A nanobody against a DUF4160 domain-containing protein

The starting design was a 126-residue nanobody with no well-defined placement on its target, a DUF4160 domain-containing protein from Betaproteobacteria. All structures and binding effects here were computed rather than measured, and may be mistaken.

Target sequence: MAPTIVRDGQFRLFFFSREEKRIHVHVAHPDGEAKFWLMPEVTLAVNMGLSPLQLRQAQAVVDAHFTEIEDAWRRHFGS

Starting nanobody: EVQLQASGGGLVQAGGSLRLSCAASGRTSIVDSVAWFRQAPGKEREFVTAIRGTRGFTSYTDSVKGRFTISRDNAKNTVYLEMNSLKPEDTAVYYCATGFILQLEDIRRDGSYDYWGQGTQVTVSS

Numbering runs sequentially along each chain, without an antibody scheme. Substitutions were always in the nanobody, and each variant was built on the baseline, the best design up to that point.

Thr54Pro, in CDR2, was predicted to help binding greatly. The nanobody now settled into a definite pose, with Pro54 against Asp63 on a target helix. Proline restricts the backbone, so it may have held the loop in a shape suited to this surface. This variant became the baseline.

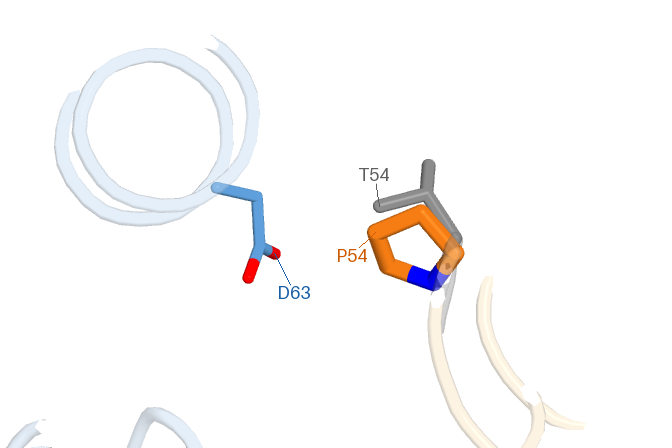
Thr54Pro beside target Asp63, with the old side chain in gray, the new one in orange and target residues in blue. Here and below, any dashes link polar atoms that lie close in one sampled model; only those that persist from model to model count as bonds in the text.

The Arg55Gln + Leu104Met variant was predicted to associate far less readily than the baseline. Arg55 in CDR2 had formed a salt bridge with target Asp63 and rested on Phe66, while Leu104 in CDR3 had lain against target Glu41 and Thr43. No reliable pose remained. Glutamine cannot supply arginine's charge, a plausible cause, although the methionine may have contributed.

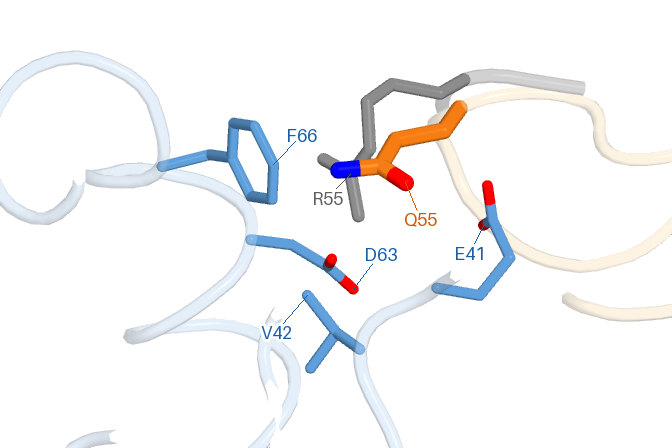
Arg55Gln overlaid on the baseline pose, with target Glu41, Val42, Asp63 and Phe66.

The modelled affinity of Arg55Asp + Phe100Leu came out far behind. The model could no longer place the nanobody with confidence. Aspartate would bring a negative charge toward target Asp63, and leucine offered less surface than the CDR3 phenyl ring that had covered target Arg56 and Gln59. Either could have been responsible.

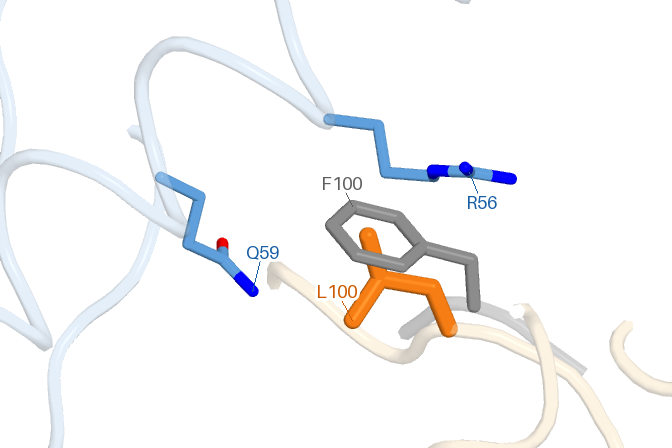
Phe100Leu overlaid on the baseline pose, with target Arg56 and Gln59.

Given Val31Thr + Arg52Lys, the nanobody was expected to surpass the baseline. In CDR2, Lys52 kept arginine's hydrogen bond to the target Val42 backbone and added packing and a salt bridge with Glu41. The nanobody's Phe57 gained contact with target Pro40, while its Leu104 left Glu41. Position 31, in CDR1, had no persistent contact before or after. The new charge pair was an attractive explanation, though neither substitution was tested alone. Both were carried forward.

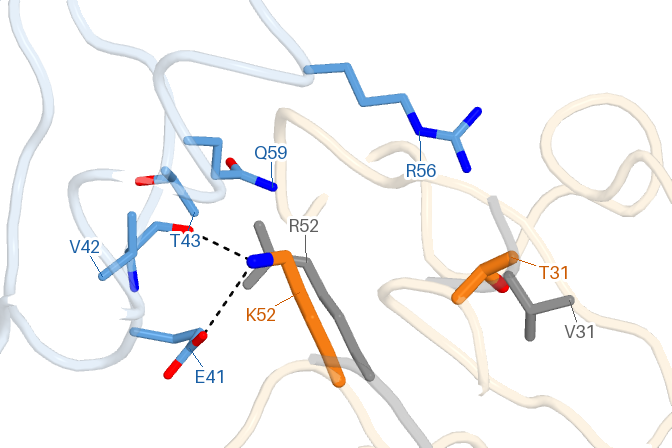
Arg52Lys and Val31Thr, with target Glu41, Val42, Thr43, Arg56 and Gln59.

Gly53Lys + Arg55Trp appeared to hurt predicted binding badly. Gly53 had only grazed target Glu41, but Arg55 by now bridged the carboxylates of Glu41 and Asp63 while touching Phe66. The variant had no settled pose. Tryptophan removed the bridging charge, and a lysine in place of glycine may have crowded the loop.

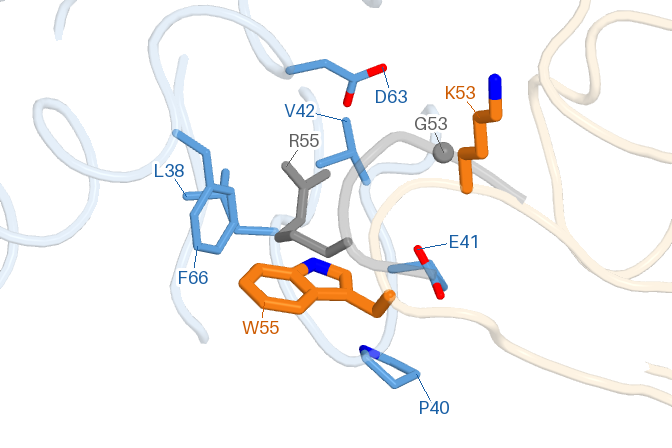
Arg55Trp and Gly53Lys, with target Pro40, Glu41, Val42, Asp63 and Phe66.

The Arg55Trp + Leu102His variant was computed to associate much less readily than the baseline. Leu102 in CDR3 had made a main-chain hydrogen bond with Leu44 on a target strand, and nestled against target Leu44, Leu55 and Gln59. The pose became uncertain, but with Arg55 also gone, little could be concluded about histidine itself.

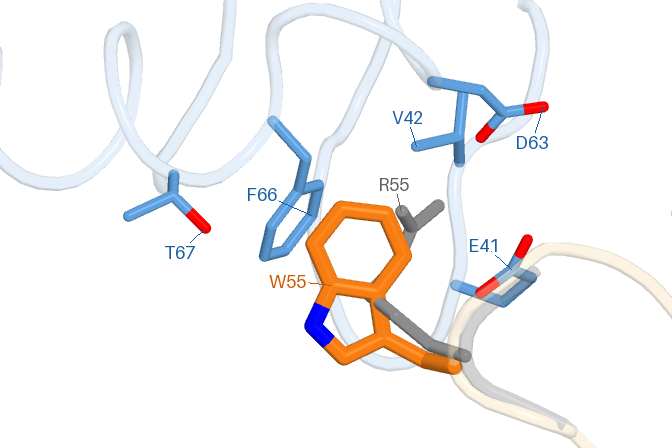
Arg55Trp overlaid on the baseline pose, with target Glu41, Val42, Asp63 and Phe66.

For Leu102Val, predicted affinity came out behind the baseline. Valine kept the main-chain bond and packing with target Leu44 but no longer reached target Leu55 or Gln59. The smaller footprint need not have been the cause, since a side chain branched so near the backbone might simply fit poorly here.

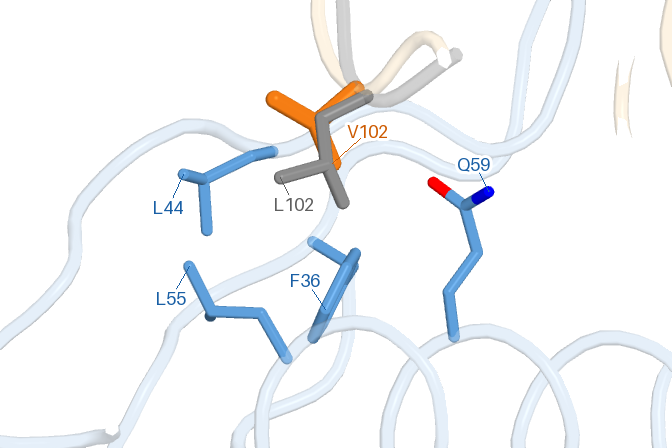
Leu102Val, with target Phe36, Leu44, Leu55 and Gln59.

With Pro54Ile + Leu104Val, the nanobody was expected to fall far short of the baseline. Pro54 had touched target Asp63 and Leu104 target Thr43, and the variant had no dependable placement. Both replacements were nonpolar, which suggested that shape or backbone restraint mattered beyond hydrophobicity.

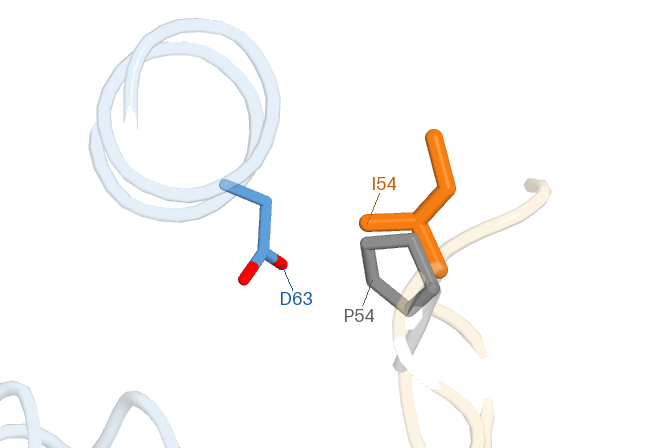
Pro54Ile beside target Asp63.

Pro54Asp was predicted to do great harm to binding. The defined pose disappeared with this substitution alone. Losing the proline ring probably loosened CDR2, and repulsion between the new carboxylate and target Asp63 may have added to the cost.

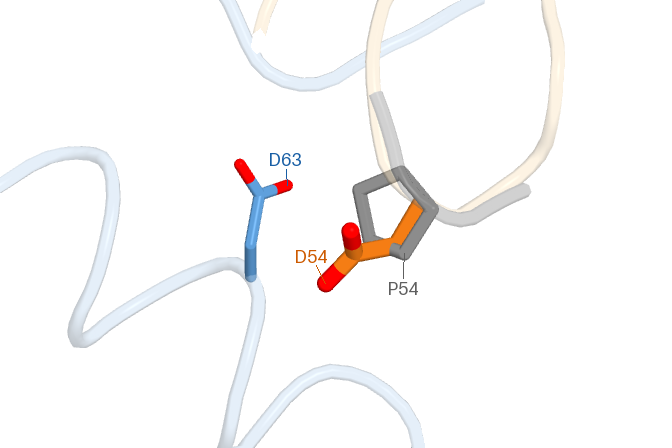
Pro54Asp beside target Asp63.

The Phe57Ala + Leu104Tyr variant associated far less readily in the model. Ala57 still touched target Pro40 and Glu41, and Tyr104 added Pro40 to leucine's contact with Thr43. However, the nanobody's Lys52 lost its salt bridge to Glu41, and its Ile101 lost a backbone hydrogen bond to target Gln59. Redistributing bulk around the target loop may have shifted these polar partners out of alignment.

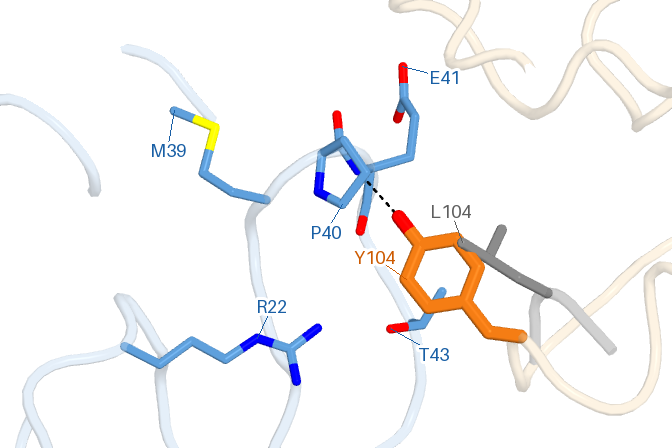
Leu104Tyr, with target Pro40, Glu41 and Thr43.

The computed affinity of Arg55Leu + Ile101His trailed the baseline by a wide margin. No convincing pose was found. Leucine might pack against target Phe66 but could not pair with Glu41 or Asp63. Ile101 had bonded to target Gln59 through its backbone, which histidine could in principle also do, so the missing arginine was the likelier suspect.

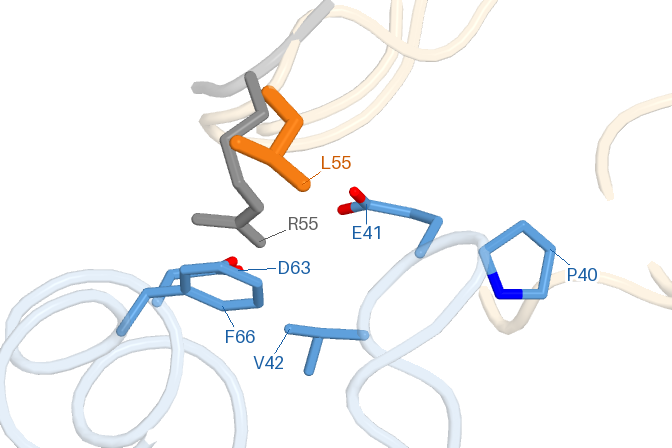
Arg55Leu overlaid on the baseline pose, with target Glu41, Asp63 and Phe66.

Given Pro54Lys + Phe100Ser, binding was expected to fall well short of the baseline. Lys54 merely brushed target Glu41 and Asp63 despite its complementary charge. Phe100 had spanned target Leu55, Arg56 and Gln59, whereas serine reached only Arg56. CDR2 gained hydrogen bonds to Glu41 and Gln59, but the Lys52 salt bridge, the packing of Phe57 on target Pro40 and the Ile101 backbone bond were lost. The rearrangement apparently could not make up for the missing rings.

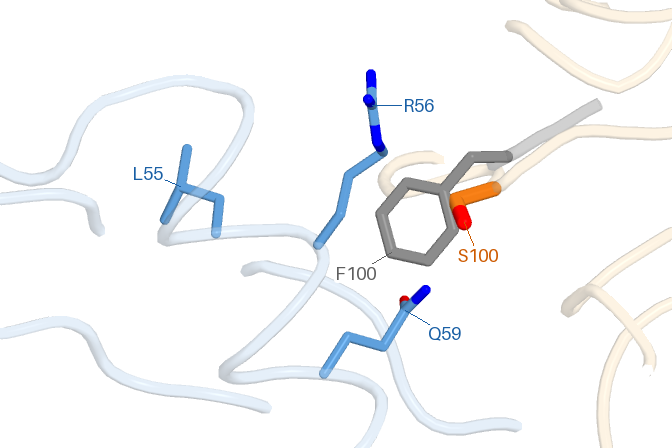
Phe100Ser, with target Leu55, Arg56 and Gln59.

Lys52Arg + Phe100Asp seemed very damaging to predicted binding. The restored arginine hydrogen-bonded to the target Val42 backbone and Gln59 but gave up Glu41. Asp100 formed a salt bridge with target Arg56 while losing Leu55 and Gln59, and the Ile101 backbone bond disappeared. An unfavorable approach between the nanobody's Asp32 and target Asp63 was relieved, yet these electrostatic gains seemingly did not cover the losses.

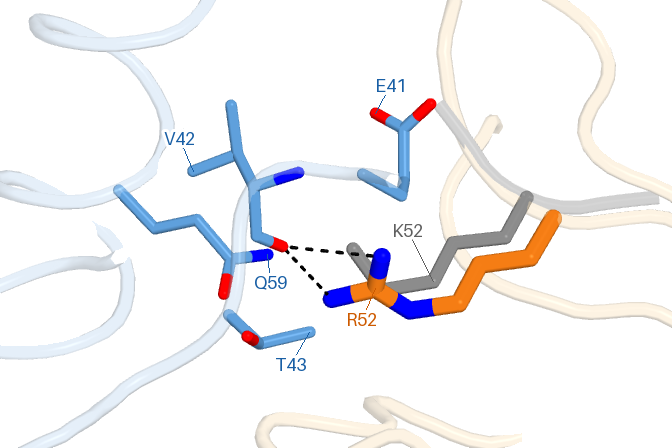
Lys52Arg, with target Glu41, Val42, Thr43 and Gln59.

The Lys52Tyr variant was predicted to associate far less readily than the baseline. Tyrosine kept the bond to the target Val42 backbone, packed against Glu41 and Thr43, and hydrogen-bonded to Gln59. The nanobody's Arg55 drew closer to Glu41, and its Asp32 left target Asp63 to pair with Arg56. Much of this looked favorable, but position 52 had lost its salt bridge to Glu41, suggesting that this charge pair was worth more than the additions.

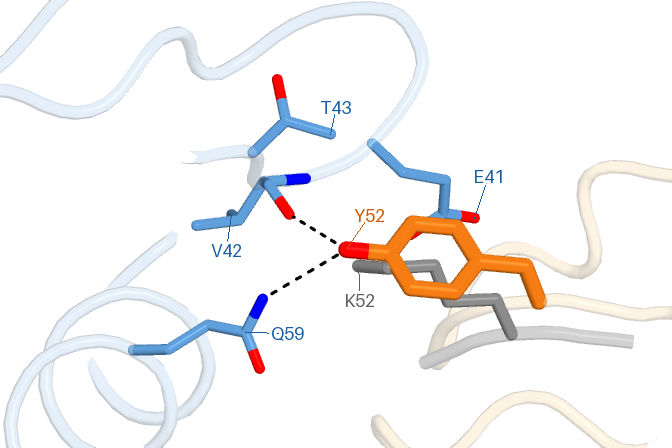
Lys52Tyr, with target Glu41, Val42, Thr43 and Gln59.

The modelled affinity of Gly53Ser + Leu104Phe came out far behind. Serine, like glycine, scarcely met target Glu41. Phe104 spread across target Pro40, Glu41 and Thr43, and the backbone of nanobody residues 55 to 57 gained hydrogen bonds to Glu41. Meanwhile Lys52 lost its salt bridge and its bond to target Val42, and Phe100 slipped off target Gln59. As with tyrosine, a ring at position 104 coincided with disruption at Lys52, though it was never tested alone.

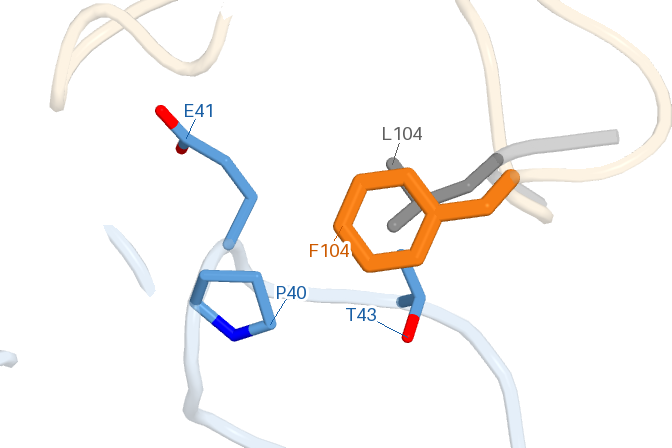
Leu104Phe, with target Pro40, Glu41 and Thr43.

With Pro54Arg + Gln103Asp, the nanobody was expected to fall far short of the baseline. It lacked a clear pose, even though arginine might have paired with target Asp63. Gln103 in CDR3 had only skimmed target Thr43 and Leu44, so losing proline was the simpler explanation, without clearing the aspartate.

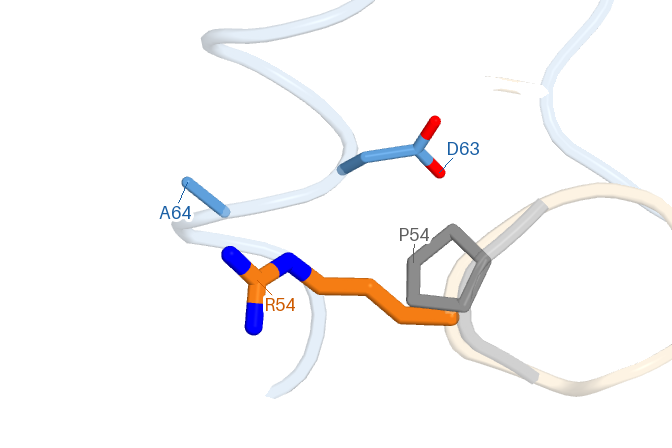
Pro54Arg, with target Asp63 and Ala64.

Leu102Asn + Ile107Leu was predicted to help binding. Asn102 kept the main-chain bond and packing with target Leu44 while giving up Leu55 and Gln59, much as valine had. Position 107 in CDR3 had no lasting target contact in either form. The gains appeared in CDR1, where Ile30 packed against target Asp63 and Ala64, Thr31 hydrogen-bonded to Gln59, and Asp32 moved away from Asp63. The nanobody may have reseated slightly, but the local contacts did not explain why, or which substitution was responsible. Both were kept.

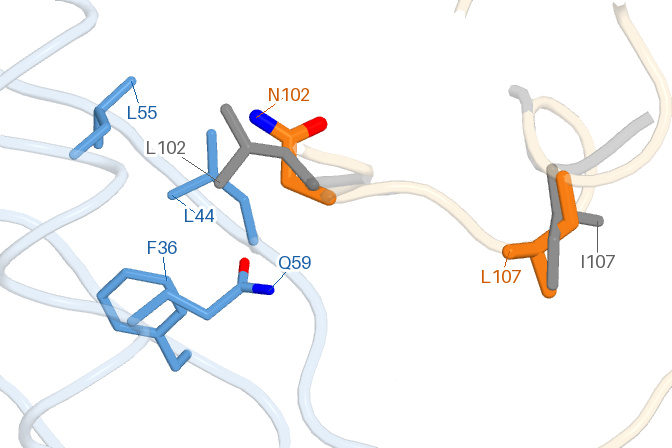
Leu102Asn and Ile107Leu, with target Phe36, Leu44, Leu55 and Gln59.

That variant was the best overall, carrying Val31Thr + Arg52Lys + Thr54Pro + Leu102Asn + Ile107Leu. It had a confidently modelled interface and was predicted to bind far better than the starting design.

Final nanobody: EVQLQASGGGLVQAGGSLRLSCAASGRTSITDSVAWFRQAPGKEREFVTAIKGPRGFTSYTDSVKGRFTISRDNAKNTVYLEMNSLKPEDTAVYYCATGFINQLEDLRRDGSYDYWGQGTQVTVSS

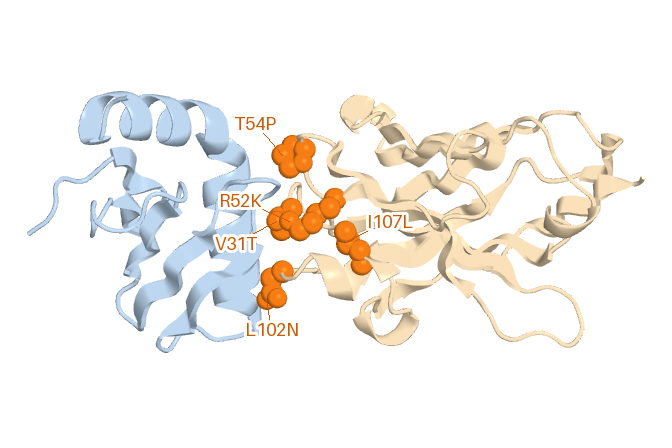
The final complex, with the target in pale blue, the nanobody in pale orange and side chains differing from the start as orange spheres.

The predictions favored a binder spanning the target's Pro40 to Leu44 segment and the neighboring helix. The acidic residues Glu41 and Asp63 called for precisely placed positive charge in CDR2: Lys52 to engage Glu41 and the Val42 backbone, and Arg55 to bridge the carboxylates and rest on Phe66. Proline at position 54 had the clearest support, being beneficial on its own and lost only at great predicted cost.

Along the helix, the models favored the ring of Phe100 over target Leu55, Arg56 and Gln59, with the Ile101 backbone bonded to Gln59. CDR1 completed this face, with Ile30 on target Asp63 and Ala64, Thr31 bonded to Gln59 and Asp63, and Asp32 paired with Arg56. At the strand, Asn102 and Gln103 bonded to the target Leu44 backbone, so position 102 did not have to be hydrophobic. Phe57 and Leu104 covered target Pro40, Glu41 and Thr43.

The predictions argued against replacing Pro54, putting tyrosine at position 52 or putting valine at 102. They also disfavored removing Arg55, shrinking Phe100, altering Gly53 or placing an aromatic ring at 104, although those changes were only seen alongside others. Extra contacts generally did not pay when they came at the expense of the Lys52 salt bridge.